Side-chain swaps in a nanobody against a GIY-YIG protein

The target is a GIY-YIG domain-containing protein from Petrotogaceae.

Target sequence: MNTGSYILLIKVKDDFEIDIRHRKVLIKEGLYAYIGSAMKNLHQRVGRHLTFKEKQNKQHWHIDKILEKEESQIIFVSMVPSLNRLEERISKKFSLSFDYIENFGSTDLRVKSNFYIIDDIDAFFQIIKTIVVKAQF

Starting nanobody, numbered sequentially rather than by an antibody scheme: QVQLQESGGGLVQAGGSLRLSCAASGSNFKTYLSGWYRQAPGKEREFVAAITSDGVTVYRDSVKGRFTISRDNAKNTVYLQMNSLKPEDTAVYYCAAFILVDDNVRWYWGQGTQVTVSS

Predicted structure:
């Protein structure tokens, strides 16, 4: 199945700033989770994120501002095949455990962000397990 | 066609060390992420460590400082050095890699290697 949602775990090795919706946002060193969906070409969408720096693609999403930075690198990916967008459901699970970067990528969702601050890597993987039980890992 | 093969498992006394290897073979592939996962009897598979193609690492908290993930690009091989082993580290250890083949990325898994730590 080449449709569904995905989760990126991103390591930020040093602080940097980005511009989101006409304001500067400080991204501190740490771990972050980004939640997205692709209802067409899921595997290729995830591939685009993984190769973003190498390909020097034009920016399209807020996450591209993170991925262009030398300080940031994707360190884990989970894909959740589905006929439906699961971004909102997944984001709600993350919001129970983690703080977030406000108004990141979320104009159409009933959540405040798609970009979460991961201060407990074991808790992150526990959420992944509940989302991708038998379909992943 | 990509295959992952683990080796280096076995029986060891508590406090001992083992080094696991995971060799990737095939043609026309690029590995983005590699990692180790483990599954103890009666438990679900759990994350142990991961490494990127650029050498960036992450570990589960309970193994940090005891385990070291590394890689050798020339050999397409990823290693897990396990020191100060404890009985709770007993599990089947699986290598996994997130690999691009023909514009498609997906996880590939090895068959697993048994690690047994006796007290």
């Amino acid at each position: 199945m080449n449709t569904g949602s995905y989760i990126l775990l991103i390591k930020v090795k040093d602080d940097f700033e980005i511009d989101i919706r006409h304001r500067k946002v400080l991204i501190k060193e740490g771990l972050y989770a980004y939640i997205g969906s692709a209802m067409k070409n899921l595997h290729q969408r995830v591939g685009r994120h993984l190769t973003f720096k190498e390909k020097q693609n034009k920016q399209h999403w807020h996450i591209d501002k993170i991925l262009e930075k030398e300080e940031s690198q994707i360190i884990f990916v989970s894909m959740v095949p589905s006929l439906n967008r699961l971004e909102e459901r997944i984001s709600k699970k993350f919001s129970l455990s983690f703080d977030y970067i406000e108004n990141f990528g979320s104009t159409d969702l009933r959540v405040k962000s798609n970009f979460y601050i991961i201060d407990d890597i074991d808790a992150f993987f526990q959420i992944i397990k509940t989302i991708v039980v038998k379909a992943q890992f | 066609q990509v295959q992952l093969q683990e080796s280096g498992g076995g029986l060891v006394q508590a406090g001992g060390s083992l080094r696991l290897s995971c060799a990737a073979s095939g043609s026309n592939f690029k590995t983005y992420l590699s990692g180790w996962y483990r599954q103890a009897p009666g438990k679900e598979r759990e994350f142990v460590a991961a490494i990127t193609s650029d050498g960036v690492t992450v570990y589960r908290d309970s193994v940090k400082g005891r385990f070291t993930i590394s890689r050798d690009n020339a050999k397409n091989t990823v290693y897990l050095q396990m020191n100060s082993l404890k009985p709770e580290d007993t599990a089947v250890y699986y290598c996994a890699a997130f690999i691009l083949v023909d514009d498609n990325v997906r996880w590939y898994w090895g068959q697993g290697t048994q690690v047994t730590v006796s007290s």

Every structure and binding outcome here is a computed prediction, with nothing measured in the lab.

Does the Tyr32Leu swap make the binder less sticky in the prediction?

Result: No, it is predicted to be stickier, and this variant becomes the working design. In the binder's CDR1 loop, Tyr32 rests against target Leu50 and Thr51. Leucine keeps only the Leu50 contact, but neighboring binder Leu33 now reaches Leu50 too. The smaller side chain may let these nonpolar residues settle together.

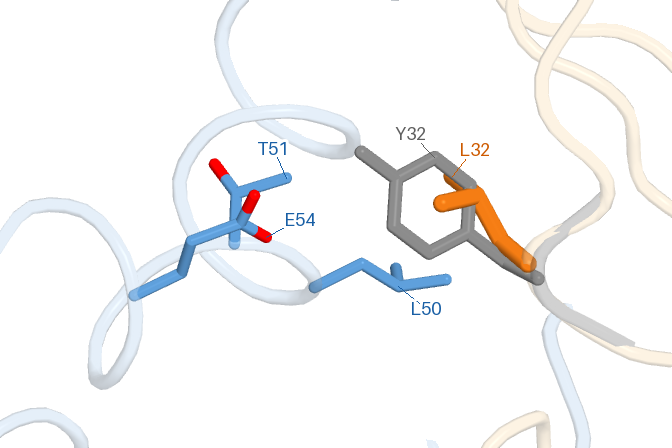
Tyr32Leu beside target Leu50, Thr51 and Glu54, with the old side chain gray, the new one orange and target residues blue. The close-ups each come from a single predicted structure, whose polar contacts are dashed; some don't hold up in repeat predictions, and the text doesn't count them.

Does predicted binding drop with Leu32Ile?

Result: Yes, it drops sharply. Leucine lies against target Leu50, whereas the isoleucine variant has no reliable placement on the target. Isoleucine branches closer to the backbone than either leucine or tyrosine, so shape is a likely cause.

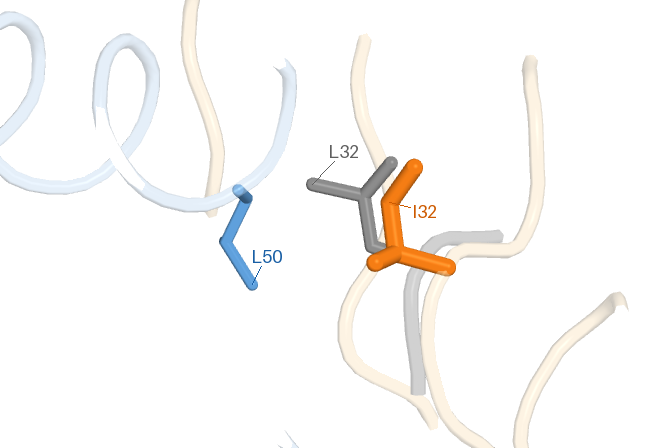
Leu32Ile beside target Leu50.

Does Tyr59Arg favor or disfavor modeled binding?

Result: It disfavors it. Tyr59, in CDR2, only grazes target Ile121, and arginine finds no lasting partner. The cost may be indirect: binder Glu44 loses its salt bridge to target Lys129, and binder Thr57 loses its backbone hydrogen bond to target Lys11.

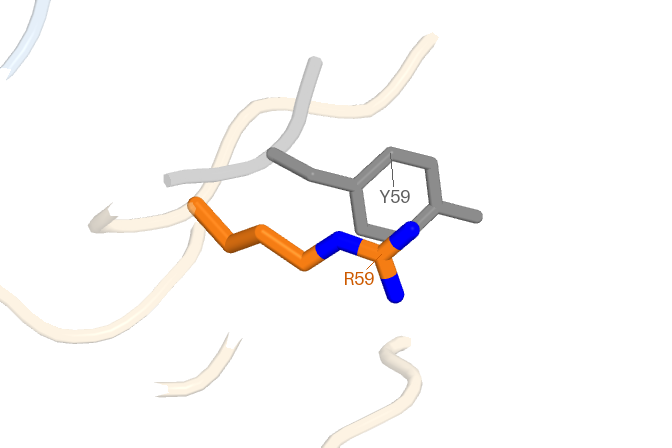
Tyr59Arg, with no target residue near enough to draw.

Is the Leu33Glu variant predicted to bind more strongly than the working design?

Result: No, far more weakly, and no convincing complex emerges. Leu33 in CDR1 sits on a hydrophobic patch formed by target Leu50, Ile75, Phe76 and Val77. Burying a carboxylate there would probably strip away its water without supplying a countercharge.

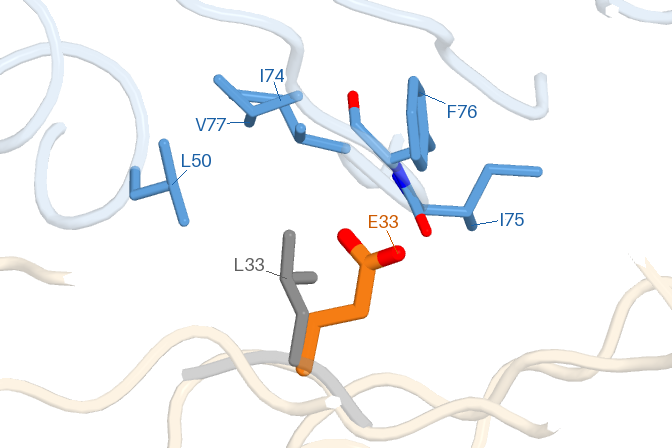
Leu33Glu laid onto the earlier design's pose, among target Leu50, Ile75, Phe76 and Val77.

With Leu32Lys and Phe98Asp together, is the binder expected to be less sticky?

Result: Yes, much less, with no dependable bound structure. Binder Leu32 touches target Leu50, while Phe98 in CDR3 covers target Val46, Leu50, Val77 and Met79. Both swaps bring charge to a greasy surface, and either or both could be responsible.

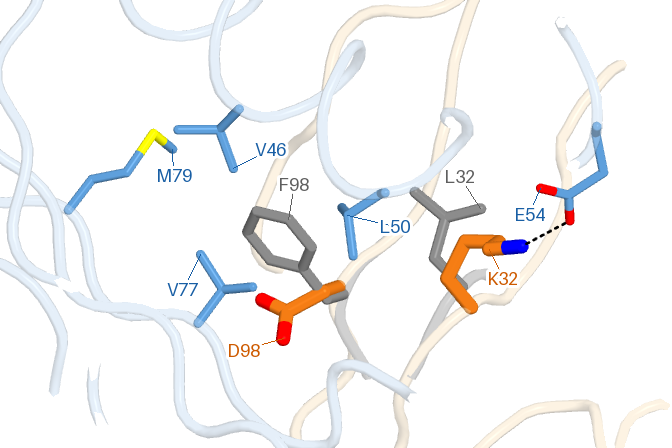
Leu32Lys and Phe98Asp near target Val46, Leu50, Glu54, Val77 and Met79.

Does computed binding fall when Leu33Lys is paired with Val58Ile?

Result: Yes, it falls steeply, and the binder's position becomes uncertain. Lysine, like glutamate, seems a poor match for the hydrophobic patch under binder position 33. However, Val58 in CDR2 fits against target Ile75 and Ile121, and enlarging it may also contribute.

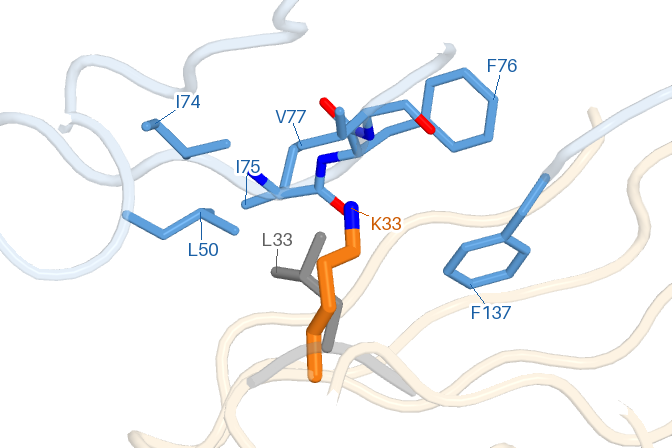
Leu33Lys near target Leu50, Ile75, Phe76, Val77 and Phe137.

Does Val56Gln help or hinder predicted binding?

Result: It hinders it. Val56 in CDR2 touches target Lys11, Lys13 and Gln73. Glutamine keeps the latter two but loses Lys11, and the salt bridge from binder Glu44 to target Lys129 also disappears. A flexible, polar side chain may sit less well against the lysine's carbon stem.

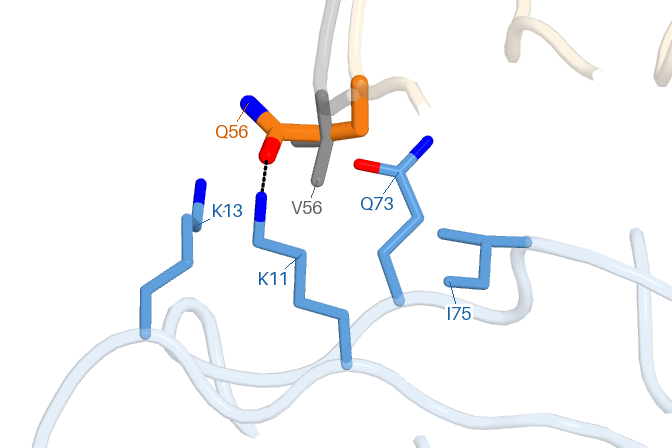
Val56Gln beside target Lys11, Lys13, Gln73 and Ile75.

Is Val56Tyr a stronger predicted binder than the working design?

Result: No, it is far weaker. Valine's contacts with target Lys11, Lys13 and Gln73 give way to a complex too uncertain to interpret. The large ring may be hard to accommodate with the binder's other residues as they stand.

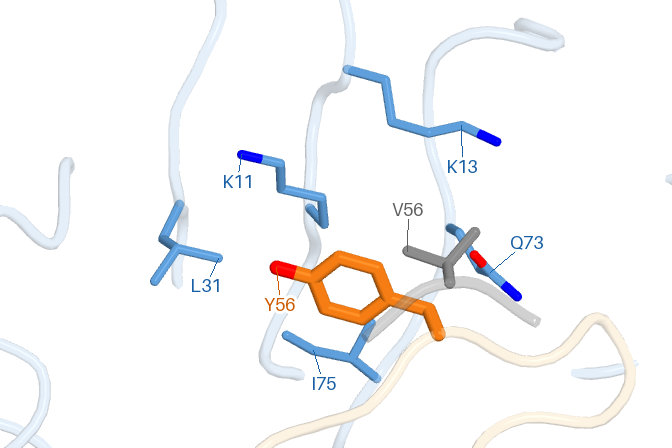
Val56Tyr near target Lys11, Lys13, Leu31, Gln73 and Ile75.

Do Leu32Ile and Ala50Leu together make the modeled binder less sticky?

Result: Yes, far less, and it cannot be placed with confidence. Ala50 in CDR2 only brushes target Ile75, so a leucine might either fill space or crowd it. Since Leu32Ile is already very costly alone, this shows only that Ala50Leu does not rescue it.

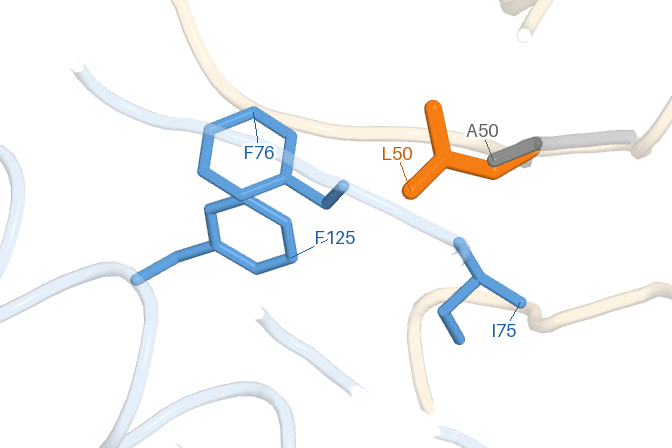
Ala50Leu near target Ile75, Phe76 and Phe125.

Does predicted binding drop with Leu33Met?

Result: Yes, by a wide margin. Methionine still touches target Ile75, Phe76 and Val77, but loses Leu50. That modest change does not fully explain so large a drop. Hydrophobicity alone appears insufficient here, and leucine's branched, less flexible shape may matter.

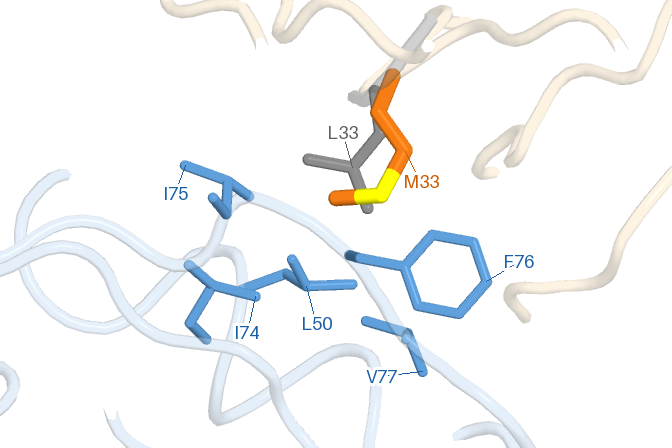
Leu33Met among target Leu50, Ile74, Ile75, Phe76 and Val77.

Does combining Thr52Asn with Asn104Arg favor or disfavor computed binding?

Result: It favors it, and both swaps join Leu32 in the working design. In CDR2, Asn52 keeps threonine's contact with target Ile75 and adds hydrogen bonds to target Gln73 and the backbone of Ile74. In CDR3, Arg104 gives up asparagine's hydrogen bond to target Gln44 and scarcely meets that residue. The contacts point toward position 52, but neither swap is tested alone.

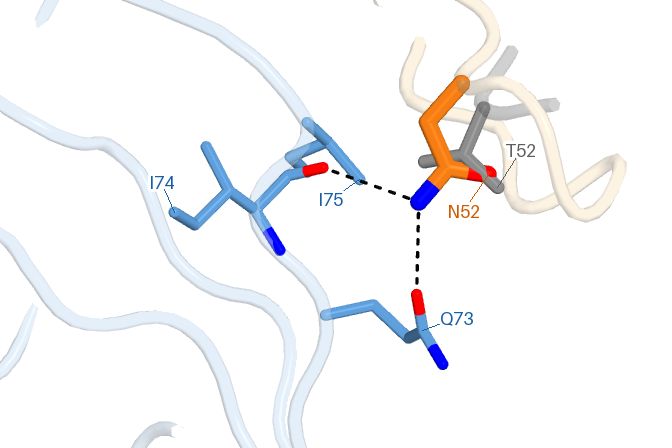
Thr52Asn beside target Gln73, Ile74 and Ile75.

Is Asn52Gln expected to bind more strongly than this new working design?

Result: No, far more weakly. Glutamine preserves the hydrogen bonds to target Gln73 and Ile74, yet binder residues 52 and 56 both lose touch with target Ile75. The extra methylene may force the loop to sacrifice its fit to keep those bonds.

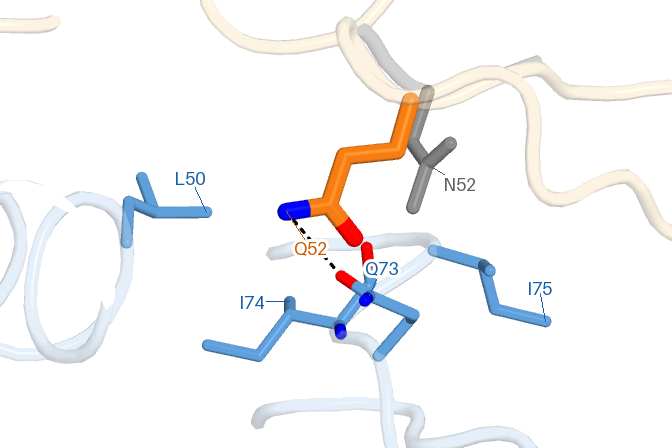
Asn52Gln near target Leu50, Gln73, Ile74 and Ile75.

With Asn52Gln plus Trp107Val, is the binder predicted to become less sticky?

Result: Yes, much less. Gln52 retains only the hydrogen bond to target Gln73. In CDR3, Trp107 hydrogen-bonds to the backbone of target Val77, while valine has no side-chain donor and merely skims target Met79. Asn52Gln is very damaging by itself, so the cost of losing tryptophan remains unclear.

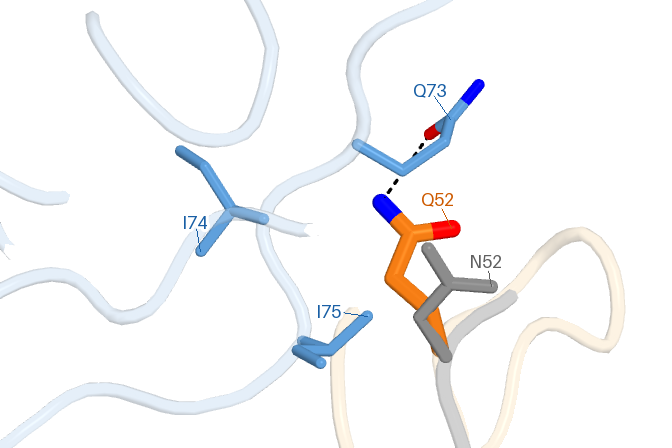
Asn52Gln beside target Gln73, Ile74 and Ile75.

Does modeled binding drop when Leu33Glu is made in the current working design?

Result: Yes, it drops sharply again, leaving no trustworthy binding arrangement. Binder Asn52 and Arg104 apparently cannot offset a charge facing target Leu50, Ile75, Phe76 and Val77.

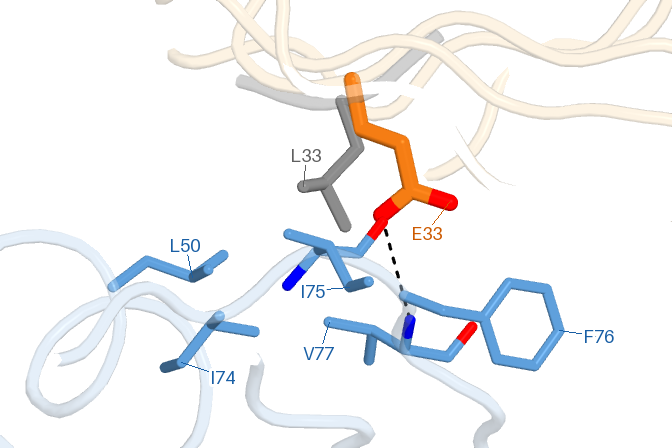
Leu33Glu among target Leu50, Ile74, Ile75, Phe76 and Val77.

Does Asn52Asp favor or disfavor predicted binding?

Result: It does neither appreciably, so Asn52 stays. Aspartate rests against target Gln73 without asparagine's hydrogen bonds. Elsewhere, binder Glu44 regains its salt bridge to target Lys129 and binder Phe47 reaches target Ile121, which may compensate. Taken with glutamine, this suggests that length matters more at position 52 than those particular bonds.

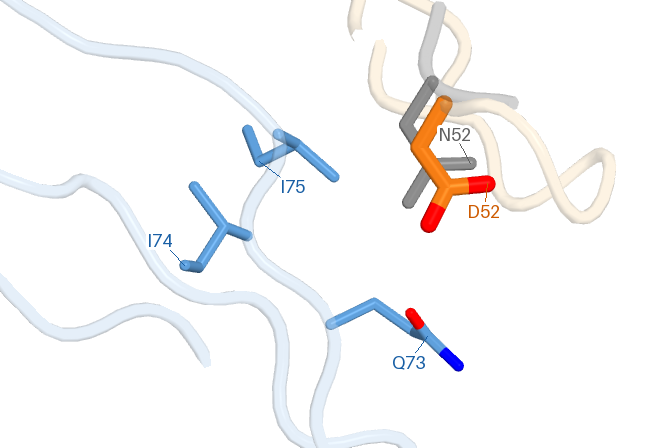
Asn52Asp beside target Gln73, Ile74 and Ile75.

Is the variant with Asp54Glu and Val56Tyr a stronger predicted binder than the working design?

Result: No, it is about equivalent, and neither CDR2 swap is kept. Glu54 still touches target Gln73 but loses the hydrogen bond to it. Tyr56 also keeps Gln73, while trading target Lys11 and Ile75 for Lys13. The tyrosine that was so costly earlier is tolerated here, perhaps because binder positions 52, 54 and 104 now differ.

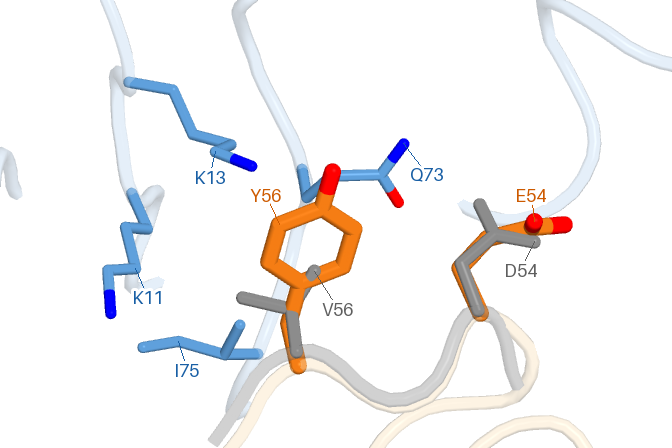
Asp54Glu and Val56Tyr near target Lys11, Lys13, Gln73 and Ile75.

Does Val105Phe make the binder less sticky in the prediction?

Result: No, it is predicted to be far stickier, and Phe105 enters the working design. This CDR3 residue keeps valine's contacts with target His43, Val46 and Gly47, extends to Leu50, and adds a backbone hydrogen bond to His43. The broad ring probably covers this helix face more fully, helped by glycine's lack of a side chain. The gain comes even though binder Leu33 loses target Leu50 and binder Lys30 loses its salt bridge to target Glu54.

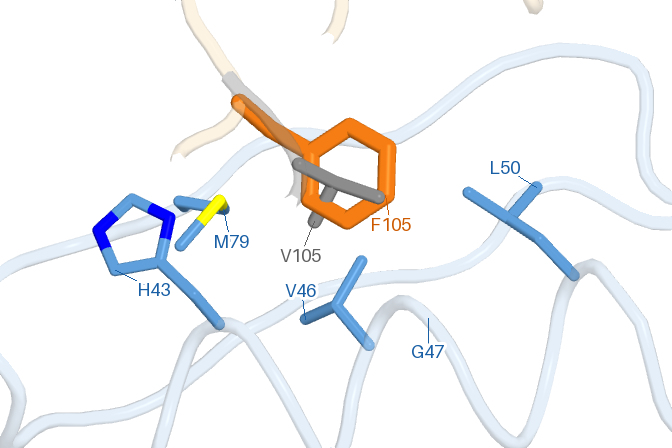
Val105Phe beside target His43, Val46, Gly47, Leu50 and Met79.

Does computed binding drop with Arg104Gln and Phe105His together?

Result: Yes, it drops. Gln104 touches target His43, as arginine does in the working design. His105 hydrogen-bonds with His43 but loses target Val46, Gly47 and Leu50, and binder Leu32 also parts from Leu50. A smaller, more polar ring plausibly covers the helix less well, though the two swaps cannot be separated.

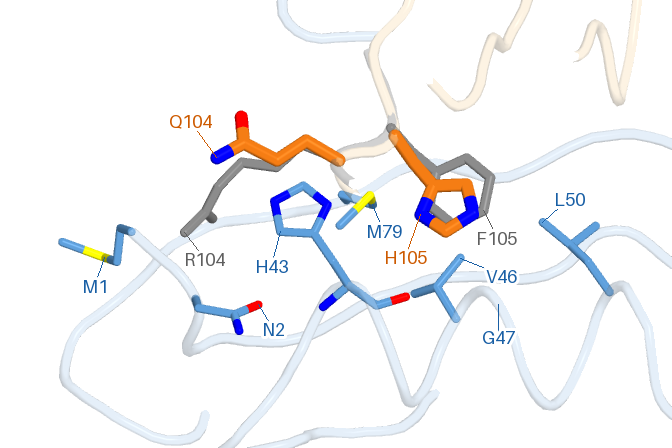
Arg104Gln and Phe105His near target His43, Val46, Gly47, Leu50 and Met79.

The best design overall carries Tyr32Leu, Thr52Asn, Asn104Arg and Val105Phe. It has a confidently modeled interface and is predicted to bind far better than the start.

Final sequence: QVQLQESGGGLVQAGGSLRLSCAASGSNFKTLLSGWYRQAPGKEREFVAAINSDGVTVYRDSVKGRFTISRDNAKNTVYLQMNSLKPEDTAVYYCAAFILVDDRFRWYWGQGTQVTVSS

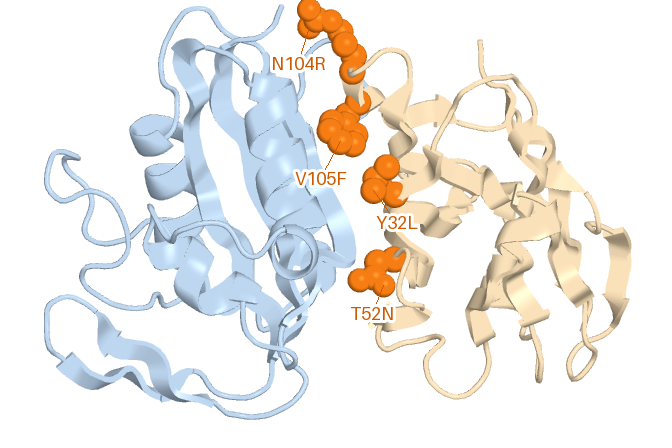
The final complex, with the target pale blue, the binder pale orange and side chains that differ from the start as orange spheres.

The predictions favor a binder that covers the target's hydrophobic surface with well-fitted nonpolar side chains. On the helix running through target His43 to Leu50, that means phenylalanine at binder position 105 and leucine at 32. Binder Leu33 covers the strand at target Ile75 to Val77, and binder Phe98 spans helix and strand. Binder Trp107 bonds to that strand's backbone, though neither it nor Phe98 is tested alone. Framework residues Tyr37, Phe47 and Trp109, never swapped, add aromatic contacts around target Phe125 and Phe137.

Near target Gln73, the predictions favor a short polar residue at binder position 52, either asparagine or aspartate. Valine is the dependable choice at 56, where tyrosine's effect depends on the rest of the binder, and tyrosine is preferred over arginine at 59. The changes to avoid are charges facing the hydrophobic patch and several swaps that look conservative but alter shape: isoleucine at 32, methionine at 33 and glutamine at 52.